# Mutating a nanobody against a bacterial DUF861 protein

The starting design was a nanobody that sat across loops and helices of its target, a bacterial DUF861 domain-containing protein. All structures and binding changes described here were predicted by computation, not observed in experiments.

Target sequence: MRATRDELPILFGAEPATVRGADWEGLRAMIVSLPAGTDLAPVLKGLPNDLCPCPHWGYVLKGRIRVTYAEGEEILRAGDLFYLPPGHTPLVEEDVEFVEFSRPAEHQAVLDVVERNVAAAGAA

Starting nanobody: QVQLQESGGGSVQAGGSLRLSCVASGSTNPIFLMDWYRQAPGKQRELVAGIYYSGKTKYGDFVKGRFTISRDNAKNTVYLQMDSLKPEDTAVYYCAALKFNFATGGEKYWGHGTQVTVSS

Structure prediction before any mutation:
């Protein structure tokens, strides 16, 4: 089975910030697009230590992401294969597109929190 | 910025139906979340339904399957199909739109409201 970016359902977001993906054989396969300036830290509130607990495996197609951990940070760039262990928060420095694989239940739990935080921000 | 125009309100008898529409204008970017709220005189404003750009929906508990929200992302338009209306559904219905901005959080915009009156 295969899909292009535009064939994948939107799991979260709206253009230009989207998480598109499908659950294939127990793994969530995603193509993620995020514009420069995207900072997930405010929308991760309520997760353990206010950080993303979902491990990610992926590959950066374009752009630049700063990933902060409890004890340091790293930069992901186009051409990088990556693994993000639990306890991370990304800041997008240049418009990014990347492929990501995660476990569906762990990923969905994070998306549910992010959605609630974004919706609640509009209510304030 | 974003401007919201509700339509489709009016008067119906109990058991009747209405379809509300809300068009968002003033933004070329998609609207992340579009909601319907309602407020009866002397009551607090309460969520009726919401729909995300992804198509995911949420409903207030009092809806109990009577209302259906949908959206047309190409037109930045949200619809509320209201069936099996009761006198207690009488309220001003407000459209709300949340523009998502990761850098500054969300910005919420409100329409002027449309009256729905349900007579027994």

Residues are numbered sequentially along each chain, not by an antibody scheme. In the binder's CDR1 loop, Pro30, Phe32 and Leu33 together met target Phe12, Gly13, Glu15, Val118 and Ala119. In CDR2, Tyr53 and Ser54 lay against target Ile10, Tyr52 touched target Glu115, and Lys56 formed salt bridges with target Asp112 and Glu115. In CDR3, Leu98 and Phe100 rested on Val118 in the target's C-terminal helix, Lys108 met target Gly122, and Phe102 reached target Ala17, Thr38 and Leu40.

Each variant was built from, and compared with, the best design so far, called the incumbent.

## CDR3 and CDR1 across the target's helices and loops

The predicted outcome of phenylalanine 100 to tyrosine with threonine 104 to serine was a large gain in binding. Tyr100 kept target Val118 and added Val43 and Ala121, while binder Phe102 gained target Val118 and a backbone hydrogen bond with Asp39. Position 104 had no lasting contact before or after, which points toward the tyrosine, though neither mutation was tested alone. Both were carried forward.

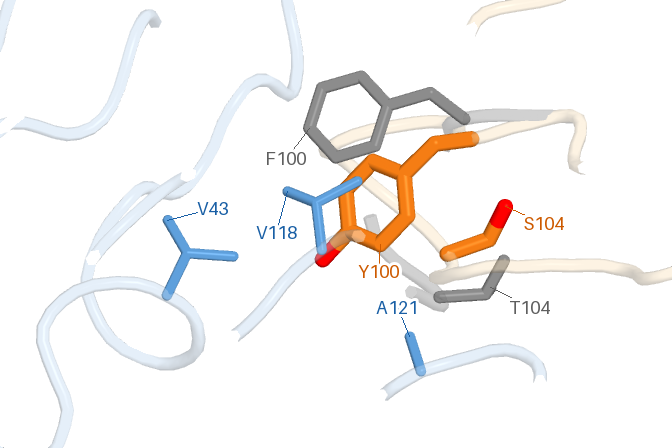
Phenylalanine 100 to tyrosine and threonine 104 to serine, with old side chains gray, new ones orange, and target Val43, Val118 and Ala121 blue. Each close-up shows one of several predicted models, with close polar atoms joined by dashes; a bond that most other predictions lack is treated as absent in the text.

With proline 30 changed to asparagine, the nanobody ended up a stronger predicted binder. Simple contact with target Glu15 became a hydrogen bond between backbones, plausibly because asparagine has the backbone NH that proline lacks. This variant became the incumbent.

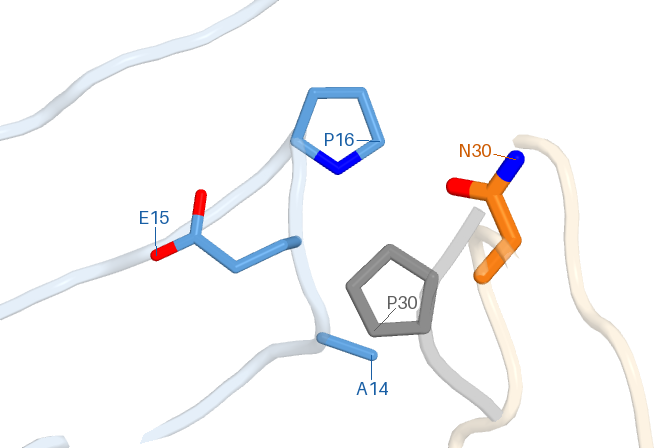
Proline 30 to asparagine beside target Ala14, Glu15 and Pro16, with the old binder overlaid on the new pose.

Modelled affinity after glycine 106 to phenylalanine stood far below the incumbent's. Where glycine had grazed target Ala121, the ring engaged Val43, Val118 and Ala121. Despite new hydrogen bonds elsewhere, binder Phe32 and Tyr100 both lost target Val118, suggesting that the ring competed for a surface already well covered.

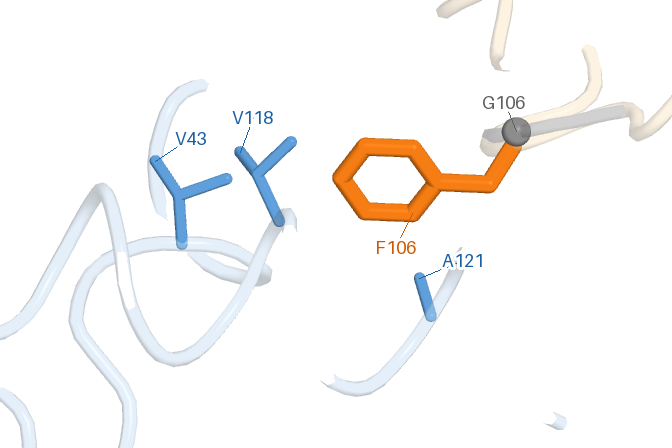
Glycine 106 to phenylalanine, with target Val43, Val118 and Ala121.

In silico, phenylalanine 32 to arginine with leucine 98 to phenylalanine made affinity decline sharply. The original pair had covered target Phe12, Gly13 and the helix around Val118. The variant could not be placed reliably, so a buried charge or crowding by the new ring remained only possible explanations.

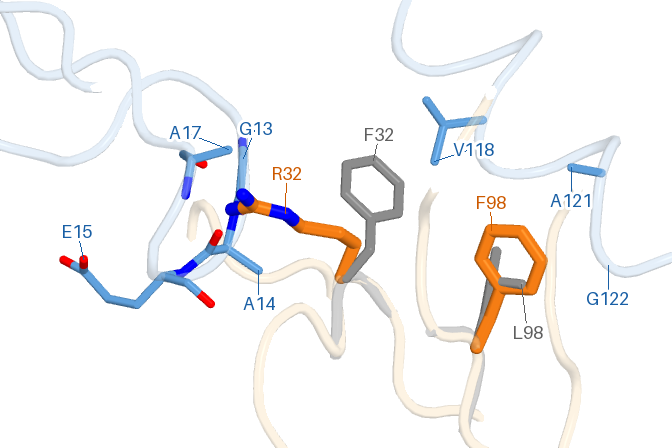
Phenylalanine 32 to arginine and leucine 98 to phenylalanine, overlaid on the earlier pose near target Gly13, Val118 and Gly122.

The computed outcome of asparagine 30 to serine was no real change in binding. Serine made the same backbone hydrogen bond with target Glu15, as expected if the main chain mattered more than the side chain. Asn30 stayed.

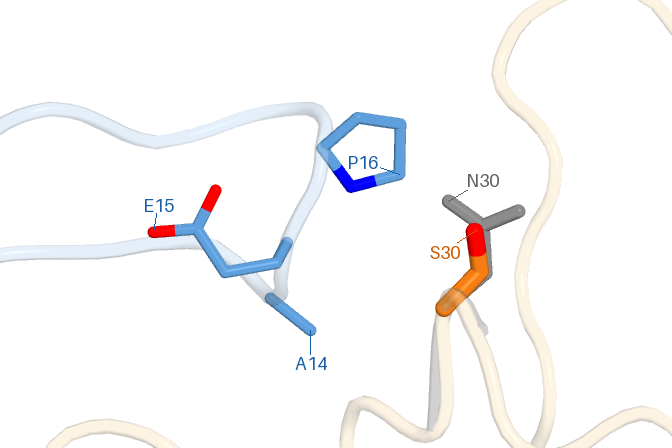
Asparagine 30 to serine, with target Ala14, Glu15 and Pro16.

With phenylalanine 102 changed to valine, the design ended up a far weaker binder in the model. The ring had touched target Phe12, Ala17, Thr38, Leu40, Val43 and Val118. Valine met only Thr38 and Asp39 and lost the backbone hydrogen bond, apparently being too short to fill this hydrophobic pocket.

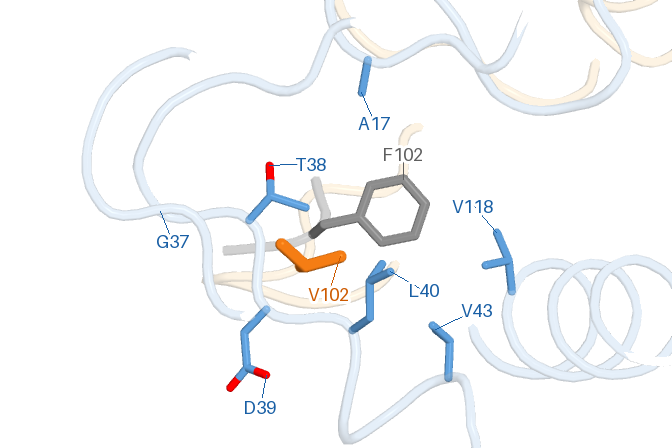
Phenylalanine 102 to valine among target Ala17, Thr38, Asp39, Leu40, Val43 and Val118.

Predicted affinity after asparagine 30 to glycine, phenylalanine 32 to tyrosine and tyrosine 100 to phenylalanine stood far below the incumbent's. Gly30 and Phe100 preserved their predecessors' contacts, and Tyr32 made a hydrogen bond to target Glu115. However, binder Phe102 lost its bond with target Asp39, and binder Lys56 lost its packing against target Glu115. No single mutation could be blamed.

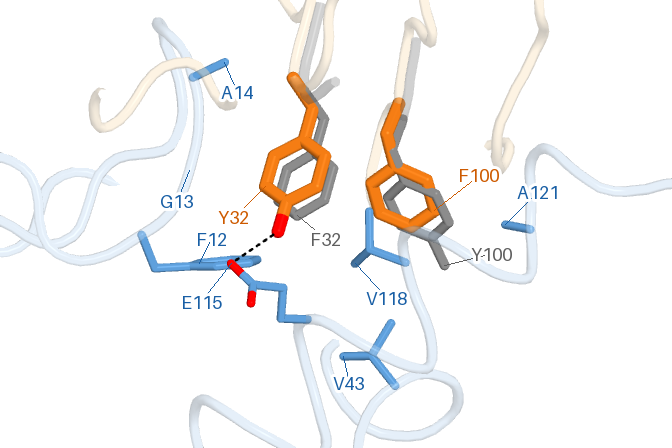
Phenylalanine 32 to tyrosine and tyrosine 100 to phenylalanine, with target Phe12, Val43, Glu115 and Val118.

## The target's N-terminal loop and C-terminal helix

For tyrosine 53 to glutamate, computed affinity declined relative to the incumbent. Glutamate kept target Gly13 and Ala14 but gave up Ile10 and Glu15, and binder Asn30 lost its backbone hydrogen bond. The missing ring and repulsion from target Glu15 may both have contributed.

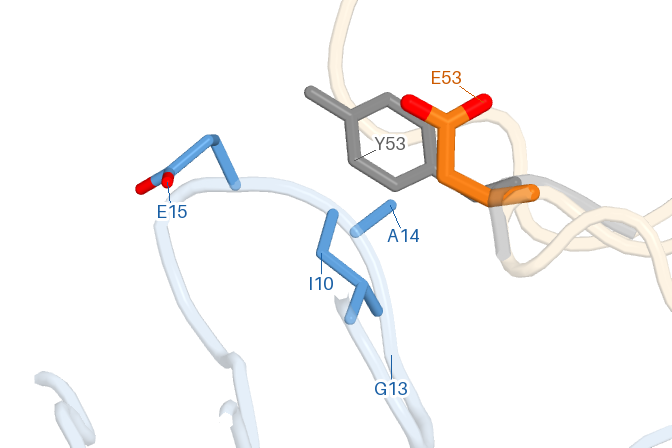
Tyrosine 53 to glutamate, with target Ile10, Gly13, Ala14 and Glu15.

The predicted outcome of leucine 98 to isoleucine with lysine 108 to alanine was a loss of binding. Both new residues touched target Gly122, but position 98 no longer reached target Val118 or Ala119. Isoleucine branches nearer the backbone than leucine and may have fitted the helix less well.

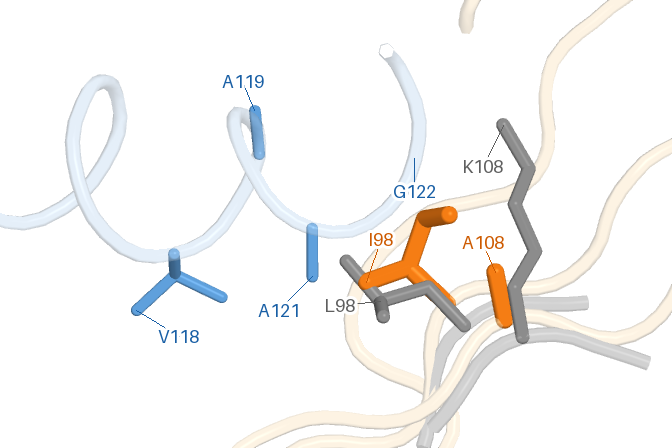
Leucine 98 to isoleucine and lysine 108 to alanine, with target Val118, Ala119 and Gly122.

Changing glycine 106 to lysine left a weaker predicted binder. Lysine merely brushed target Val118, Ala120 and Ala121, while binder Leu98 lost target Ala119, as it had with phenylalanine at 106. The position seemed to have little use for a large side chain.

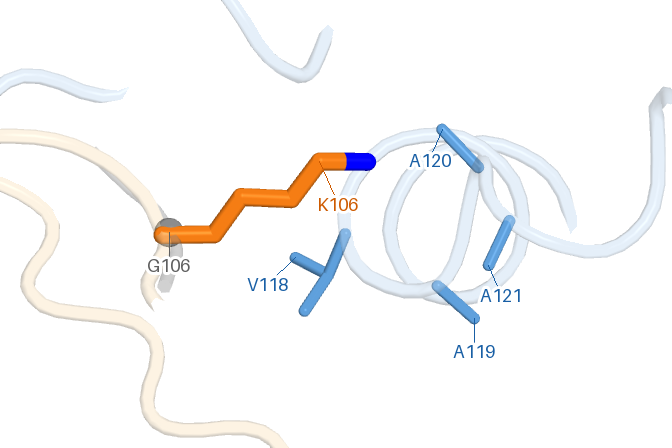
Glycine 106 to lysine, with target Val118 through Ala121.

Modelled affinity after asparagine 30 to aspartate, tyrosine 52 to phenylalanine and tyrosine 100 to isoleucine stood far below the incumbent's. Asp30 lost the backbone bond with target Glu15, whereas Phe52 still touched target Glu115. Ile100 traded target Val43 and Ala121 for Phe12, and binder Phe102 lost its links to target Asp39 and Val118. The cost may have been shared between CDR1 and CDR3.

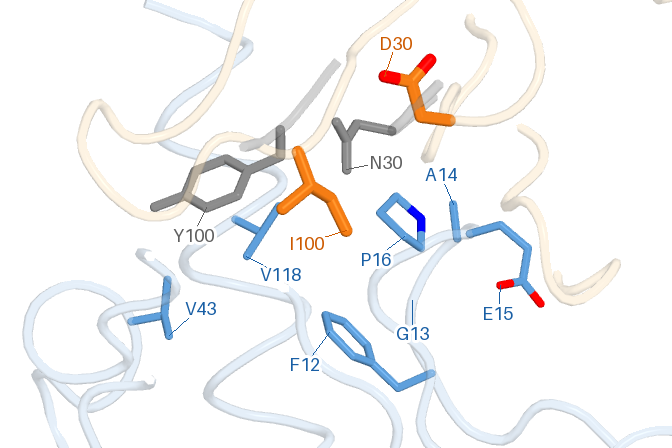
Tyrosine 100 to isoleucine and asparagine 30 to aspartate, with target Phe12, Glu15, Val43 and Val118.

With asparagine 29 to aspartate, leucine 33 to isoleucine and serine 54 to tryptophan, affinity in silico improved over the incumbent. Asp29 and Ile33 firmed up glancing contacts with target Pro16 and Ala119, respectively. Where serine had met only target Ile10, tryptophan spanned Ile10 through Gly13 and reached Glu115. Its broad ring plausibly helped by bridging loop and helix, but its share was not isolated. All three mutations entered the incumbent.

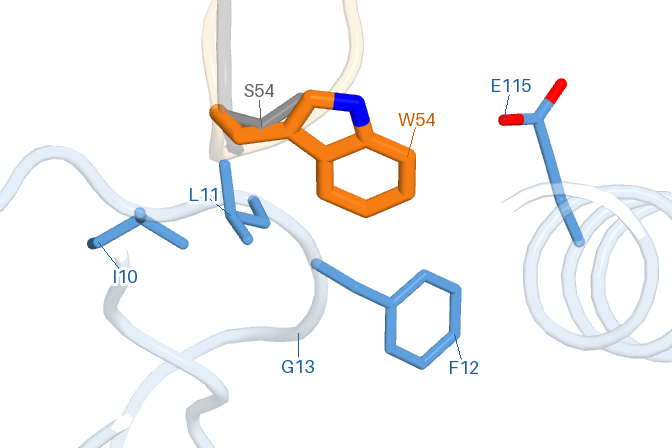
Serine 54 to tryptophan, with target Ile10 through Gly13 and Glu115.

## Around target Phe12, Glu115 and Val118

The computed outcome of phenylalanine 32 to tyrosine, now alone, was a loss of binding. The ring still met target Phe12, Gly13, Ala14 and Val118, but binder Phe102 lost its bond with target Asp39, and binder Ala103 left target Gly37. Accommodating the hydroxyl may have shifted CDR3.

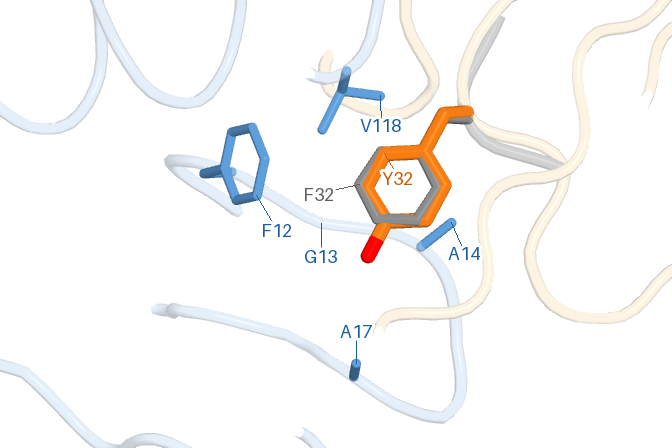
Phenylalanine 32 to tyrosine, with target Phe12, Gly13, Ala14 and Val118.

With tyrosine 52 changed to lysine, the nanobody ended up a weaker predicted binder. Lys52 kept contact with target Glu115 and added a salt bridge, but binder Lys56 stopped packing against that glutamate. The two lysines may have competed for one partner.

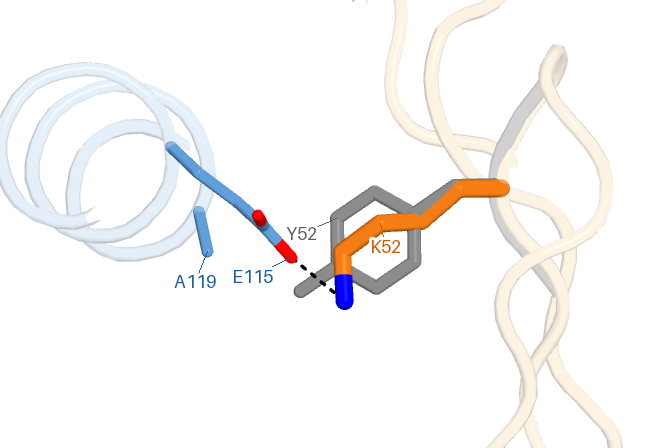
Tyrosine 52 to lysine, with target Glu115 and Ala119.

Predicted affinity after tyrosine 53 to histidine and phenylalanine 102 to methionine stood below the incumbent's. His53 retained only target Ala14. Met102 held target Phe12, Thr38, Leu40 and the Asp39 bond but lost Ala17, Val43 and Val118. New hydrogen bonds from binder Trp54 and Lys108 apparently could not offset the reduced coverage.

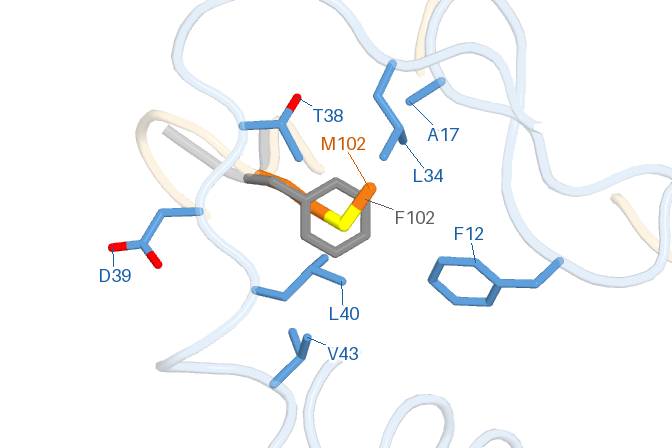
Phenylalanine 102 to methionine among target Phe12, Ala17, Thr38, Asp39, Leu40 and Val43.

For tyrosine 100 to tryptophan with phenylalanine 102 to isoleucine, computed affinity declined steeply. Trp100 exchanged target Ala121 for Pro42. Ile102 met only target Gly37, Thr38 and Asp39, without the backbone bond. The resemblance to valine at 102 suggested that the vacated pocket was again costly.

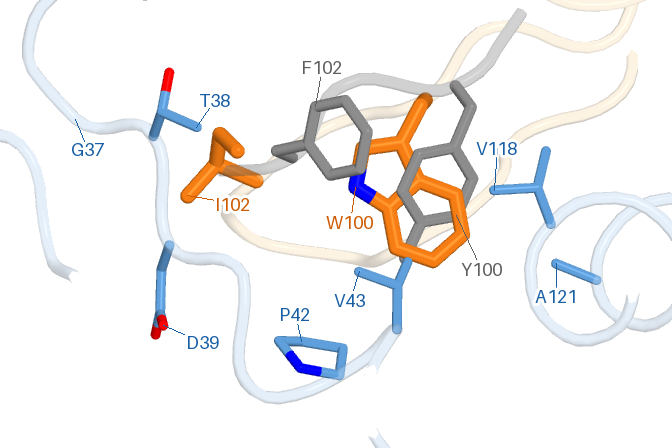
Phenylalanine 102 to isoleucine and tyrosine 100 to tryptophan, with target Thr38, Asp39, Pro42, Val43 and Val118.

The modelled outcome of phenylalanine 32 to isoleucine, alanine 103 to histidine and lysine 108 to tyrosine was a loss of binding. His103 added a hydrogen bond to the backbone of target Gly37, and Tyr108 kept target Gly122. Ile32 held target Val118 but lost Phe12, Gly13 and Ala14, which probably outweighed the new bond.

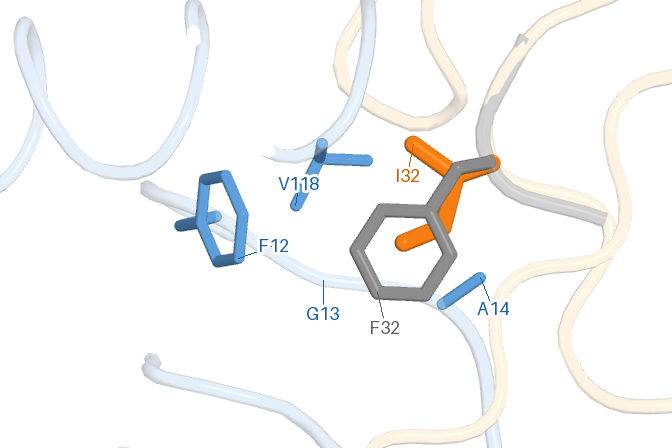
Phenylalanine 32 to isoleucine, with target Phe12, Gly13, Ala14 and Val118.

Changing phenylalanine 32 to aspartate, tyrosine 52 to lysine and tryptophan 54 to phenylalanine left a far weaker predicted binder. No dependable binding geometry emerged, so there were no new contacts to interpret. As with arginine, a charge at position 32 may have been ill suited to target Phe12 and Val118.

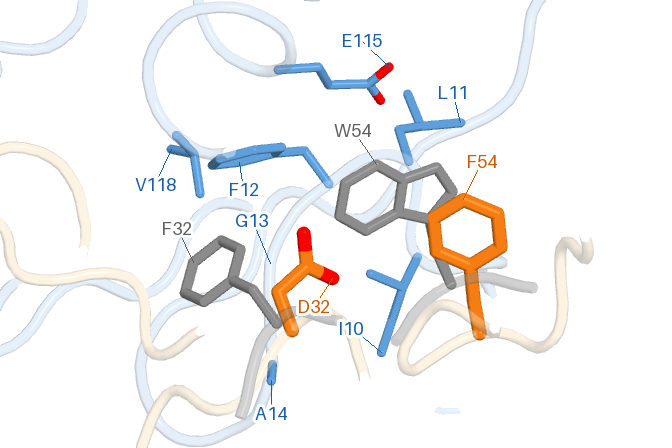
Tryptophan 54 to phenylalanine and phenylalanine 32 to aspartate, with target Ile10, Phe12, Glu115 and Val118.

## The whole interface

The best design differed from the start by Asp29, Asn30, Ile33, Trp54, Tyr100 and Ser104. It was predicted to bind far better, and its interface was modelled with confidence.

Final nanobody: QVQLQESGGGSVQAGGSLRLSCVASGSTDNIFIMDWYRQAPGKQRELVAGIYYWGKTKYGDFVKGRFTISRDNAKNTVYLQMDSLKPEDTAVYYCAALKYNFASGGEKYWGHGTQVTVSS

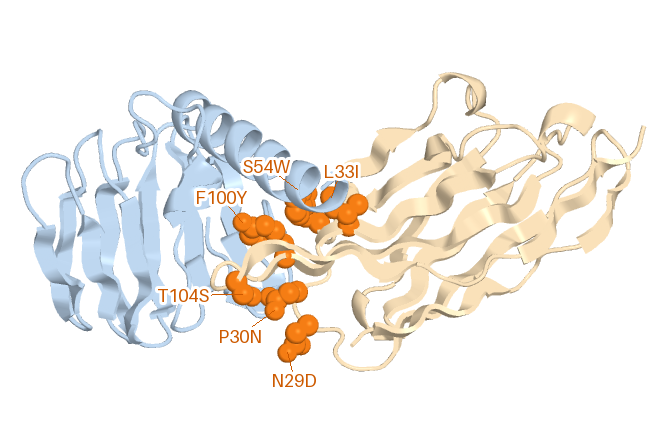
The final complex, with the target pale blue, the binder pale orange and side chains that differ from the start as orange spheres.

The predictions favored aromatic rings over the hydrophobic surface formed by target Phe12, Leu40, Val43 and Val118. The clearest preferences were for phenylalanine at binder positions 32 and 102, with the latter's backbone bonded to target Asp39. Binder Tyr53 suited the loop around target Ile10, while support for binder Trp54, Leu98 and Tyr100 came only from combined mutations. At position 30, asparagine or serine allowed a backbone bond with target Glu15, and binder Tyr52 with Lys56 suited target Glu115.

The predictions disfavored valine or isoleucine at binder position 102, bulk at 106, glutamate at 53, lysine at 52, and a hydroxyl or, less certainly, a charge at 32. Above all, they favored preserving the existing packing and backbone bonds over adding a hydrogen bond or salt bridge at their expense.